The target is a DUF3828 domain-containing protein from Hymenobacter, possibly a single domain of it.

Target sequence: MKAKILRFLLLIGCLSTSPYYGVQAQNTSTDRQAIAMLKEFYVAYITASSEPPTTDALKKLAALPKKYCTAGLLRKINAQYQQGHLDADPFTQSQDVDLSWRNTLVVRRDVRGANFYSVTLGDDISRFKVVIQLTVLKQSNSFRISSIRSFKYKNF

Starting nanobody, numbered sequentially along the chain: QVQLQQSGGGLVQAGGSLRLSCAASGRTSSIKTSGWFRQAPGKEREFVGGINGSGGRITYADSVRGRFTISRDDAKATVYLQMNSLKPEDTAVYYCATGPFGSWGGLAFGIAIWGQGTQVTVSS

In silico complex, binder last:
């Protein structure tokens, strides 16, 4: 009884600290990877969408959604376009693109949950600012945008 | 919903001409950007030229500049590709695509609506 209780308390302490720290480390690492993926996507997407087309730019533009988004998200976007319900680019909440958004791009974990992130284009100093809320699906060896929450702004 | 119907392909001798058409039907007012792409056997799909919705800017790939001309008839919701001085290297399946944004982002794969394709064969 006494030896079993002492071993149980020591095991609980060790397991609690080790598994808990392991879970926190993995969650922190996945947040950094998701944020890095979102920054990479948005820089590439803004660049490819704003330049006159070249073969390389259009190859990147054609490949970007496939690389960074789930197939389910892409089907939803295509369905919205087919139904005439898509009134702006869901990734930027705009009909056009501004290269300067690459300089003010902010990506943060959203407080709503572990897979929620926000992307800010523009800033408070410019006359344009939009916050895009999205989810990221963790897959083996990759992170993909799985949903986008559309917000309407008076400047948009 | 938007549907695209292509026409105008076929077989032509080098130096010849063809005109491709891409007629849109359905909610055509949602179309902001249109483009032409081609895919030769064993190659990836490549951009040929397009009309950006903002200001109607027309852009061509370097390989076709000066030989191909894009035009649009808004009343018919139709985009054309006039192909002159055709070369055997122009042999491909040609696709039209449309997108809902004024930026080229509207032509991204999985967002754009695509025509069925038409074969163009240029014999030497």
């Amino acid at each position: 009884m006494k030896a079993k209780i002492l071993r149980f308390l020591l095991l609980i302490g060790c397991l609690s600290t080790s598994p808990y720290y392991g879970v926190q480390a993995q969650n922190t690492s996945t947040d950094r990877q998701a944020i890095a993926m979102l920054k990479e996507f948005y820089v590439a997407y803004i660049t490819a969408s704003s330049e006159p087309p070249t073969t390389d730019a259009l190859k990147k533009l054609a490949a970007l959604p496939k690389k960074y988004c789930t197939a389910g998200l892409l089907r939803k976007i295509n369905a919205q376009y087919q139904q005439g319900h898509l009134d702006a680019d869901p990734f930027t909440q705009s009909q056009d693109v501004d290269l300067s958004w690459r300089n003010t791009l902010v990506v943060r974990r959203d407080v709503r949950g572990a897979n929620f992130y926000s992307v800010t284009l523009g800033d408070d100093i410019s006359r344009f600012k939009v916050v895009i809320q999205l989810t990221v699906l963790k897959q083996s060896n990759s992170f993909r945008i799985s949903s986008i929450r559309s917000f309407k702004y008076k400047n948009f | 919903q938007v549907q695209l119907q292509q026409s105008g392909g076929g077989l032509v001798q080098a130096g010849g001409s063809l005109r491709l058409s891409c007629a849109a039907s359905g909610r055509t007012s949602s179309i902001k950007t249109s483009g032409w792409f081609r895919q030769a056997p064993g190659k990836e799909r490549e951009f040929v030229g397009g009309i950006n919705g903002s200001g109607g800017r027309i852009t061509y790939a370097d390989s076709v500049r000066g030989r191909f001309t894009i035009s649009r008839d808004d009343a018919k919701a139709t985009v054309y590709l006039q192909m002159n001085s055709l070369k055997p290297e122009d042999t491909a399946v040609y696709y039209c695509a449309t997108g809902p944004f004024g930026s080229w982002g509207g032509l991204a794969f999985g967002i754009a609506i695509w025509g069925q394709g038409t074969q163009v064969t240029v014999s030497s």

All structures and outcomes described here were predicted by computer, and none was checked in the laboratory.

## Step 1: Ser54Asp + Phe109Ile

The starting nanobody served as the first template. Its Ser54, in CDR2, hydrogen-bonded to target Asp96, while Phe109, in CDR3, lay against target Ala62 and Lys66. With both replaced, predicted binding was about the same, and the template was kept.

Asp54 had no steady partner, and Ile109 only grazed target Tyr45, Leu61, Pro65 and Ile77. The old contacts may have been worth little, although the two edits could also have offset each other.

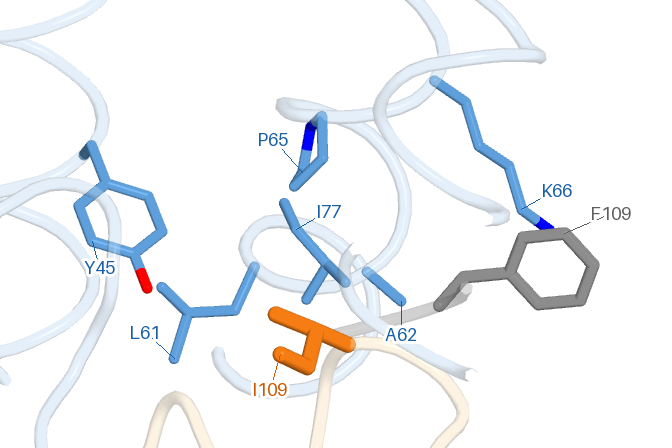
Phe109Ile, with the old side chain in gray, the new one in orange, and target Tyr45, Leu61, Ala62, Pro65, Lys66 and Ile77 in blue. Only one of the repeated predictions is pictured each time, with dashes for its possible hydrogen bonds; some don't hold up in repeat predictions, and the text doesn't count them.

## Step 2: Ile111Lys

Ile111, in CDR3, touched target Ile77 and made a backbone hydrogen bond to target Asn78. A lysine here left predicted binding essentially unchanged and was not adopted.

Lys111 engaged target Tyr81 instead, through packing and a backbone hydrogen bond, while binder Thr98 lost its own backbone bond to that tyrosine. Framework contacts were also exchanged, so gains and losses probably balanced.

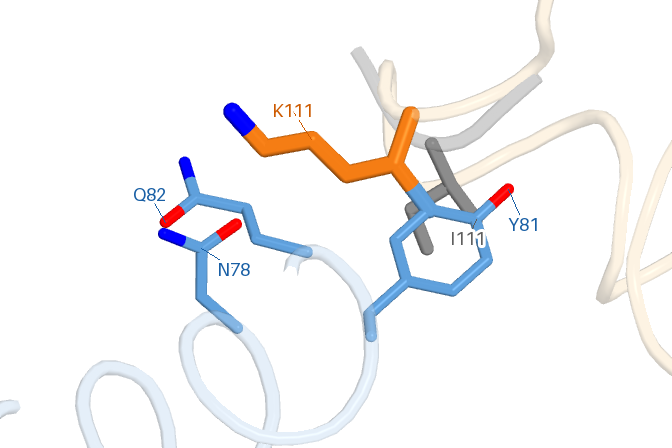
Ile111Lys near target Asn78, Tyr81 and Gln82, with the old binder overlaid on the new pose.

## Step 3: Phe109Leu

Binder Phe109, next to target Ala62 and Lys66, was changed alone to the smaller leucine. Predicted binding held steady, and the template stayed.

Leu109 met target Pro65 and Pro90, while binder Pro100 lost contact with target Leu86. In this template, one set of hydrophobic contacts seemed about as useful as the other.

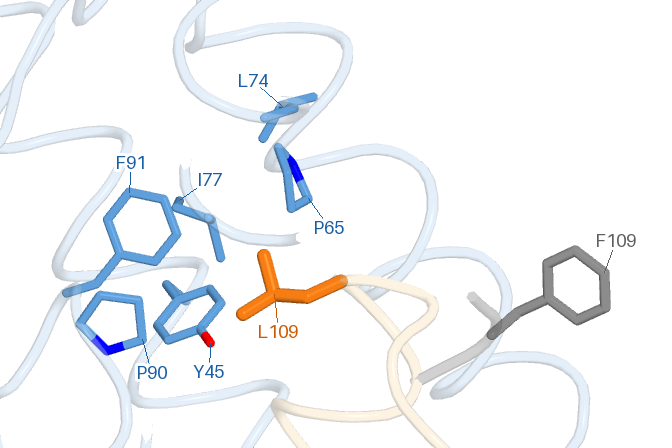
Phe109Leu among target Tyr45, Pro65, Leu74, Ile77, Pro90 and Phe91, with the old binder overlaid on the new pose.

## Step 4: Ile111Leu

This edit moved the side-chain branch of binder Ile111, which contacted target Ile77 and Asn78, one carbon outward. Predicted binding became stronger, and Leu111 entered the template.

The leucine rested against target Ile77, Asn78 and Tyr81 together, and binder Phe109 gained contacts with target Leu74 and Phe91. Because leucine and isoleucine are alike in size and hydrophobicity, shape was the likely cause. A better fit along this helix apparently outweighed a few contacts lost elsewhere.

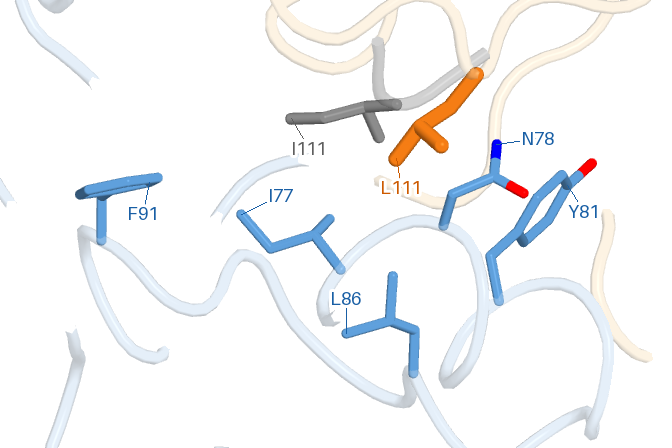
Ile111Leu with target Ile77, Asn78, Tyr81, Leu86 and Phe91.

## Step 5: Gly53Ala

Gly53, in CDR2, only brushed target Asp96. Adding a methyl group weakened predicted binding, so glycine remained.

Ala53 made no lasting contact with the target, and the contacts hardly explain the loss. The loop may have needed a backbone shape that glycine adopts more easily.

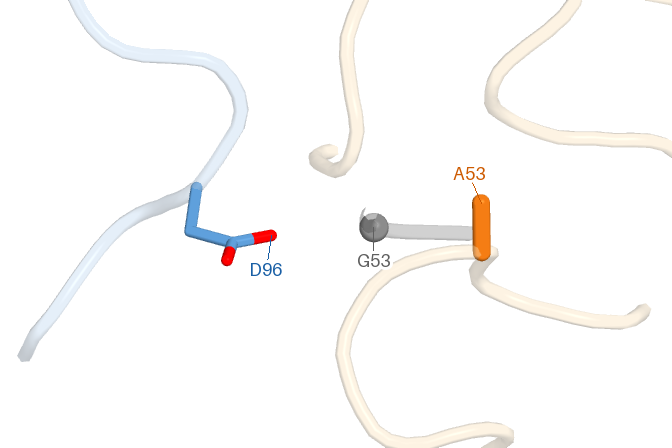
Gly53Ala and target Asp96.

## Step 6: Gly102Arg

Gly102, in CDR3, held target Gln95 through backbone hydrogen bonds. Arginine in its place gave stronger predicted binding and was carried forward.

Arg102 kept those bonds, lay along target Gln95 and Asp96, and formed a salt bridge with Asp96. Binder Pro100 also gained a backbone bond to Gln95, and binder Trp104 reached target Ser49. The likely benefit was a complementary charge and more contact surface, added without disturbing the backbone pairing.

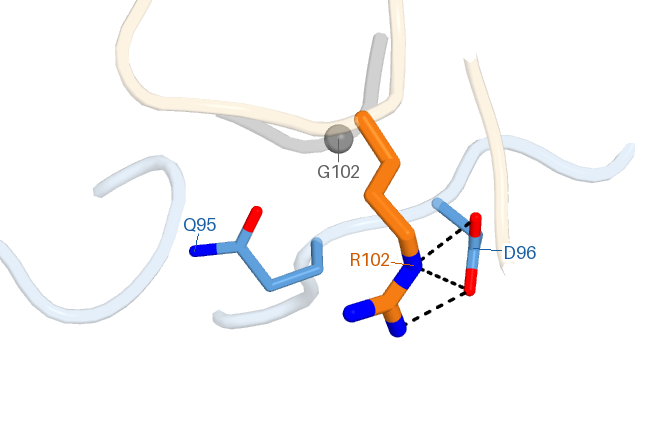
Gly102Arg beside target Gln95 and Asp96.

## Step 7: Arg102Asp + Leu107Val

One edit reversed the charge of binder Arg102, the partner of target Gln95 and Asp96. The other shortened Leu107, a CDR3 residue touching target Pro53. Predicted binding was weaker, and both were dropped.

Asp102 retained the backbone bonds but put a negative charge near target Asp96, while Val107 had only a glancing contact with target Leu58. Charge repulsion and lost packing were both plausible causes, and this step could not separate them.

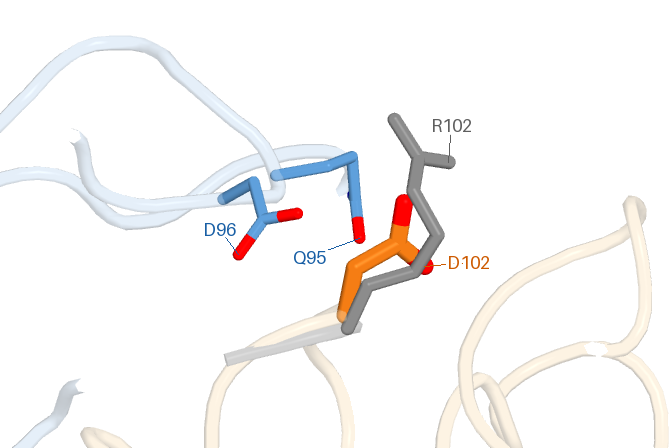
Arg102Asp beside target Gln95 and Asp96.

## Step 8: Gly105Ala + Phe109Ile

In the template's CDR3, Gly105 made a backbone hydrogen bond to target Tyr45, and Phe109 now touched target Tyr45, Pro65, Leu74 and Phe91. Together the edits strengthened predicted binding, and both joined the template.

Ala105 contacted target Leu61, and Ile109 sat against target Pro65 and Phe91. The framework traded contacts with target Pro52 and Pro53 for new ones with Thr54 and Thr55, made by binder Glu46 and Phe47. The pair may have seated the binder better. Neither edit can take sole credit, since Phe109Ile had also appeared in step 1, with a different partner and template.

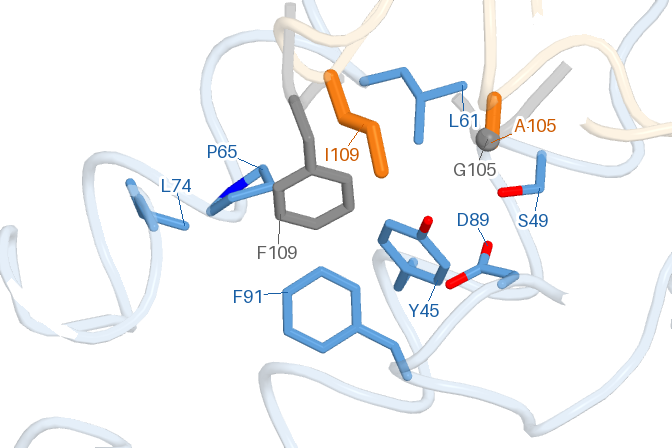
Gly105Ala + Phe109Ile among target Tyr45, Ser49, Leu61, Pro65, Leu74, Asp89 and Phe91.

## Step 9: Ala105Phe

Binder Ala105, whose methyl group sat by target Leu61, was enlarged to phenylalanine. The result was much weaker predicted binding, and alanine stayed.

Phe105 left Leu61 for target Tyr45, Asp89 and Pro90, and the framework lost its recent contacts with target Thr54 and Thr55. The ring was probably too bulky to fit without unsettling other parts of the interface.

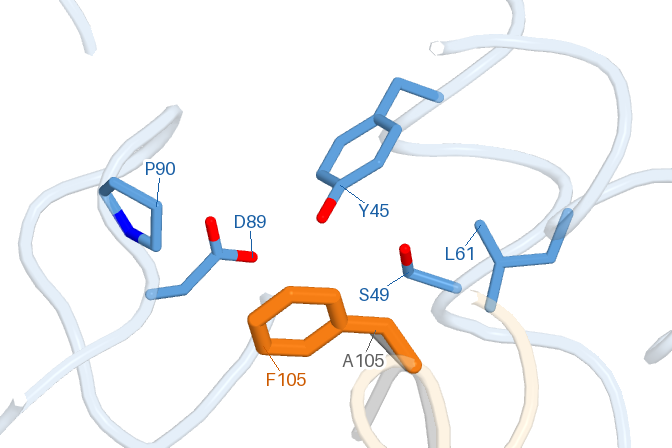
Ala105Phe with target Tyr45, Ser49, Leu61, Asp89 and Pro90.

## Step 10: Leu111Phe

Binder Leu111 lay across target Ile77, Asn78 and Tyr81. With phenylalanine there, predicted binding weakened, so the template kept leucine.

Phe111 still touched Ile77 and Tyr81, added a backbone bond to Tyr81 and reached target Leu86. However, it no longer contacted Asn78, and neighboring binder Gly110 lost its backbone bond to that residue. The flat ring seemed to suit this helix less well than leucine's branched chain.

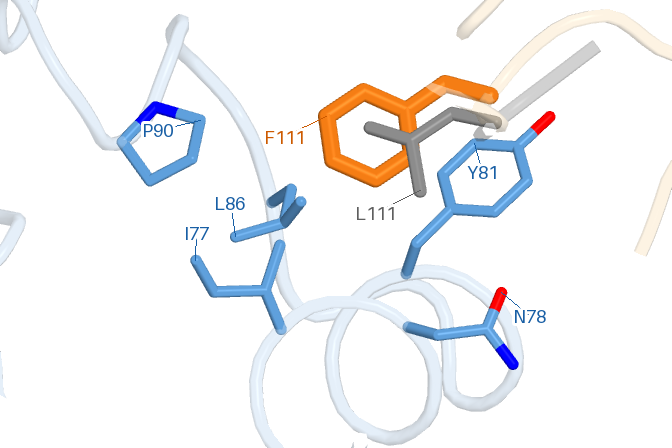
Leu111Phe with target Ile77, Asn78, Tyr81, Leu86 and Pro90.

## Step 11: Arg102Gly

This edit removed the side chain of binder Arg102, which ran along target Gln95 and paired with target Asp96. Predicted binding became far weaker, and arginine was retained.

Gly102 preserved the backbone bonds to Gln95, but the packing and salt bridge vanished, as did binder Pro100's bond to Gln95 and some framework contacts. Together with step 6, this suggested that the arginine both gripped the target loop and helped position the binder.

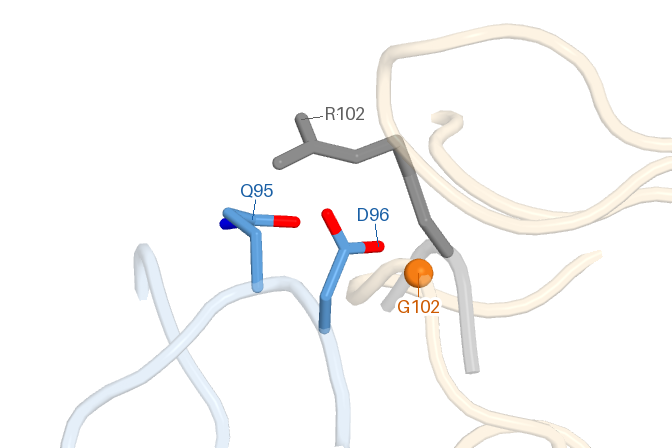
Arg102Gly beside target Gln95 and Asp96.

## Step 12: Ala105Tyr + Leu111Lys

Tyrosine replaced binder Ala105, next to target Leu61, and lysine replaced binder Leu111, next to target Ile77, Asn78 and Tyr81. Predicted binding weakened sharply, and neither edit was kept.

The binder shifted on the target. Tyr105 touched target Tyr45, Leu61, Pro65, Tyr81 and Phe91, whereas Lys111 kept only Tyr81. The salt bridge from framework Glu44 to target Lys59 broke. Excess bulk at 105 would agree with step 9, though the lysine may have contributed. A broad set of contacts at one residue did not make a better interface overall.

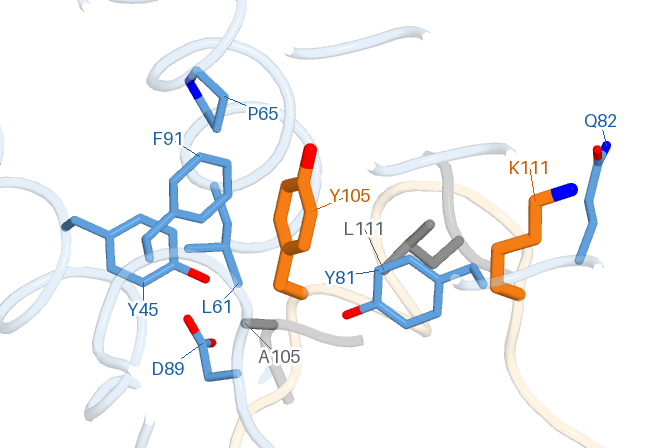
Ala105Tyr + Leu111Lys among target Tyr45, Leu61, Pro65, Tyr81, Gln82, Asp89 and Phe91.

## Step 13: Arg102Ser

Binder Arg102, in contact with target Gln95 and Asp96, was exchanged for small, uncharged serine. Weaker predicted binding followed, leaving the template as it was.

Ser102 kept both the backbone bonds and the packing with Gln95, but lost Asp96. That pointed to the value of reaching the aspartate, while the remaining Gln95 contact may explain why serine cost less than glycine.

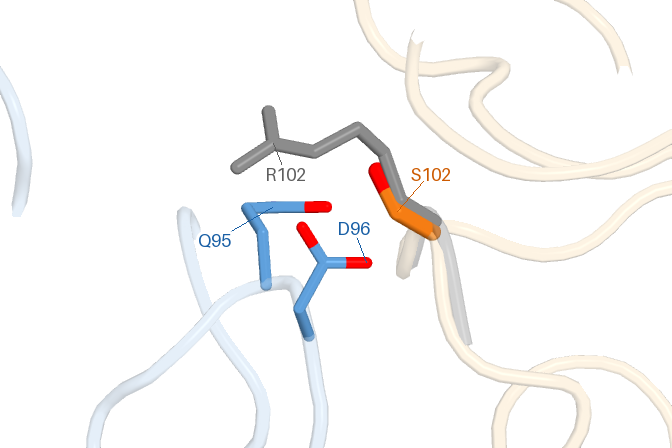
Arg102Ser beside target Gln95 and Asp96.

## Step 14: Arg27Leu

Arg27, in CDR1, donated a hydrogen bond to the backbone of target Gln83. The leucine version was predicted to bind more weakly and was set aside.

Leu27, whose side chain cannot hydrogen-bond, found no stable contact. In CDR3, Phe101 gained target Gln95 but lost target Leu86 and Pro90, and Pro100 lost its bond to Gln95. The arginine may therefore have steadied the interface beyond its own site.

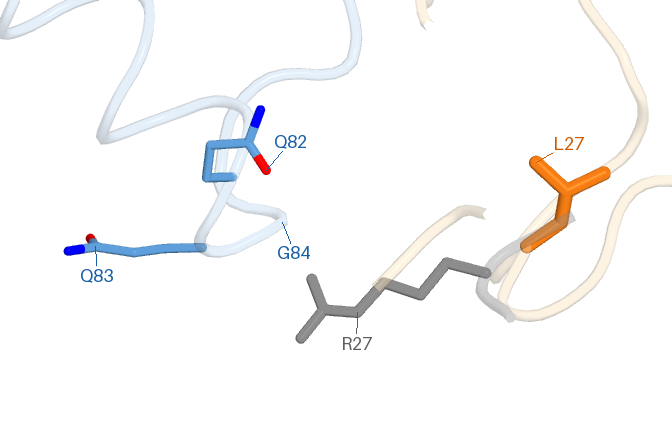
Arg27Leu near target Gln82, Gln83 and Gly84.

## Step 15: Ser30Gln

Ser30, in CDR1, made only marginal contact with target Tyr81. Lengthening it to glutamine made no appreciable difference to predicted binding, and serine stayed.

Gln30 did settle against Tyr81. The added contact perhaps only repaid the cost of holding a flexible, polar side chain in place.

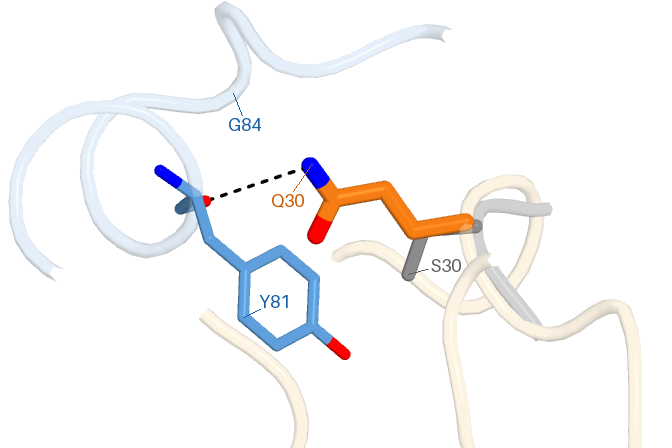
Ser30Gln near target Tyr81 and Gly84.

## Step 16: Ile109Leu

Binder Ile109, which touched target Pro65 and Phe91, was swapped for its isomer leucine. Predicted binding was far weaker, so isoleucine remained.

Leu109 kept Phe91 but lost Pro65, and framework Phe47 lost target Thr54. These modest changes do not fully explain so large an effect. Leucine had been tolerated in step 3, where it did reach Pro65, so the intervening edits may have made this position more sensitive to shape.

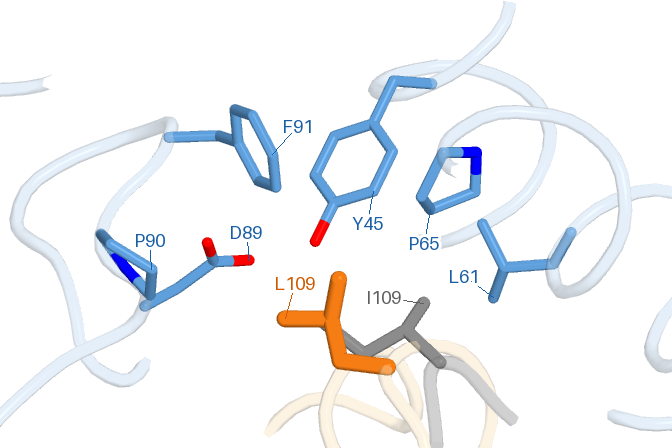
Ile109Leu among target Tyr45, Leu61, Pro65, Asp89, Pro90 and Phe91.

## The final design

The best design was the template from step 8, carrying Gly102Arg + Gly105Ala + Phe109Ile + Ile111Leu. Its predicted binding was far stronger than the starting nanobody's, and its interface was modelled with confidence.

Final sequence: QVQLQQSGGGLVQAGGSLRLSCAASGRTSSIKTSGWFRQAPGKEREFVGGINGSGGRITYADSVRGRFTISRDDAKATVYLQMNSLKPEDTAVYYCATGPFRSWAGLAIGLAIWGQGTQVTVSS

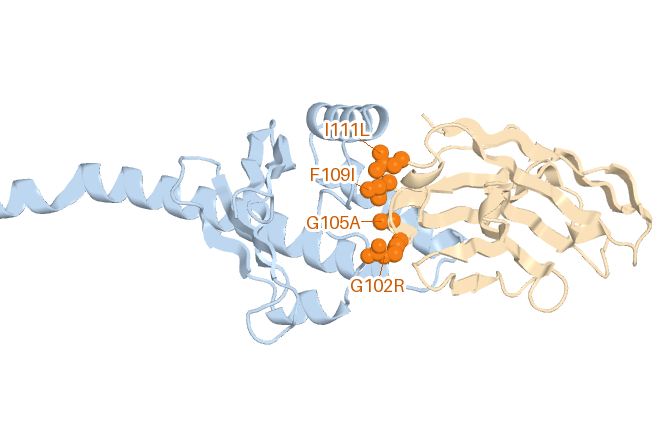
The whole final complex, with the target in pale blue, the binder in pale orange, and side chains that differ from the start as orange spheres.

## What this target wants from a binder

The predictions favored an interface carried mainly by CDR3. Binder position 102 did best with arginine, which combined backbone bonds to target Gln95 with a salt bridge to target Asp96. Against the target's helices, aliphatic side chains of particular shapes were preferred: a small alanine at 105 by target Leu61, isoleucine at 109 by target Pro65 and Phe91, and leucine at 111 along target Ile77, Asn78 and Tyr81.

Outside CDR3, the predictions favored keeping binder Arg27 and Gly53, and weaker designs often lost framework contacts with target Thr54 or Thr55. They argued against aromatic bulk at 105 or 111, a short or acidic residue at 102, and leucine at 109 once the neighboring edits were in place.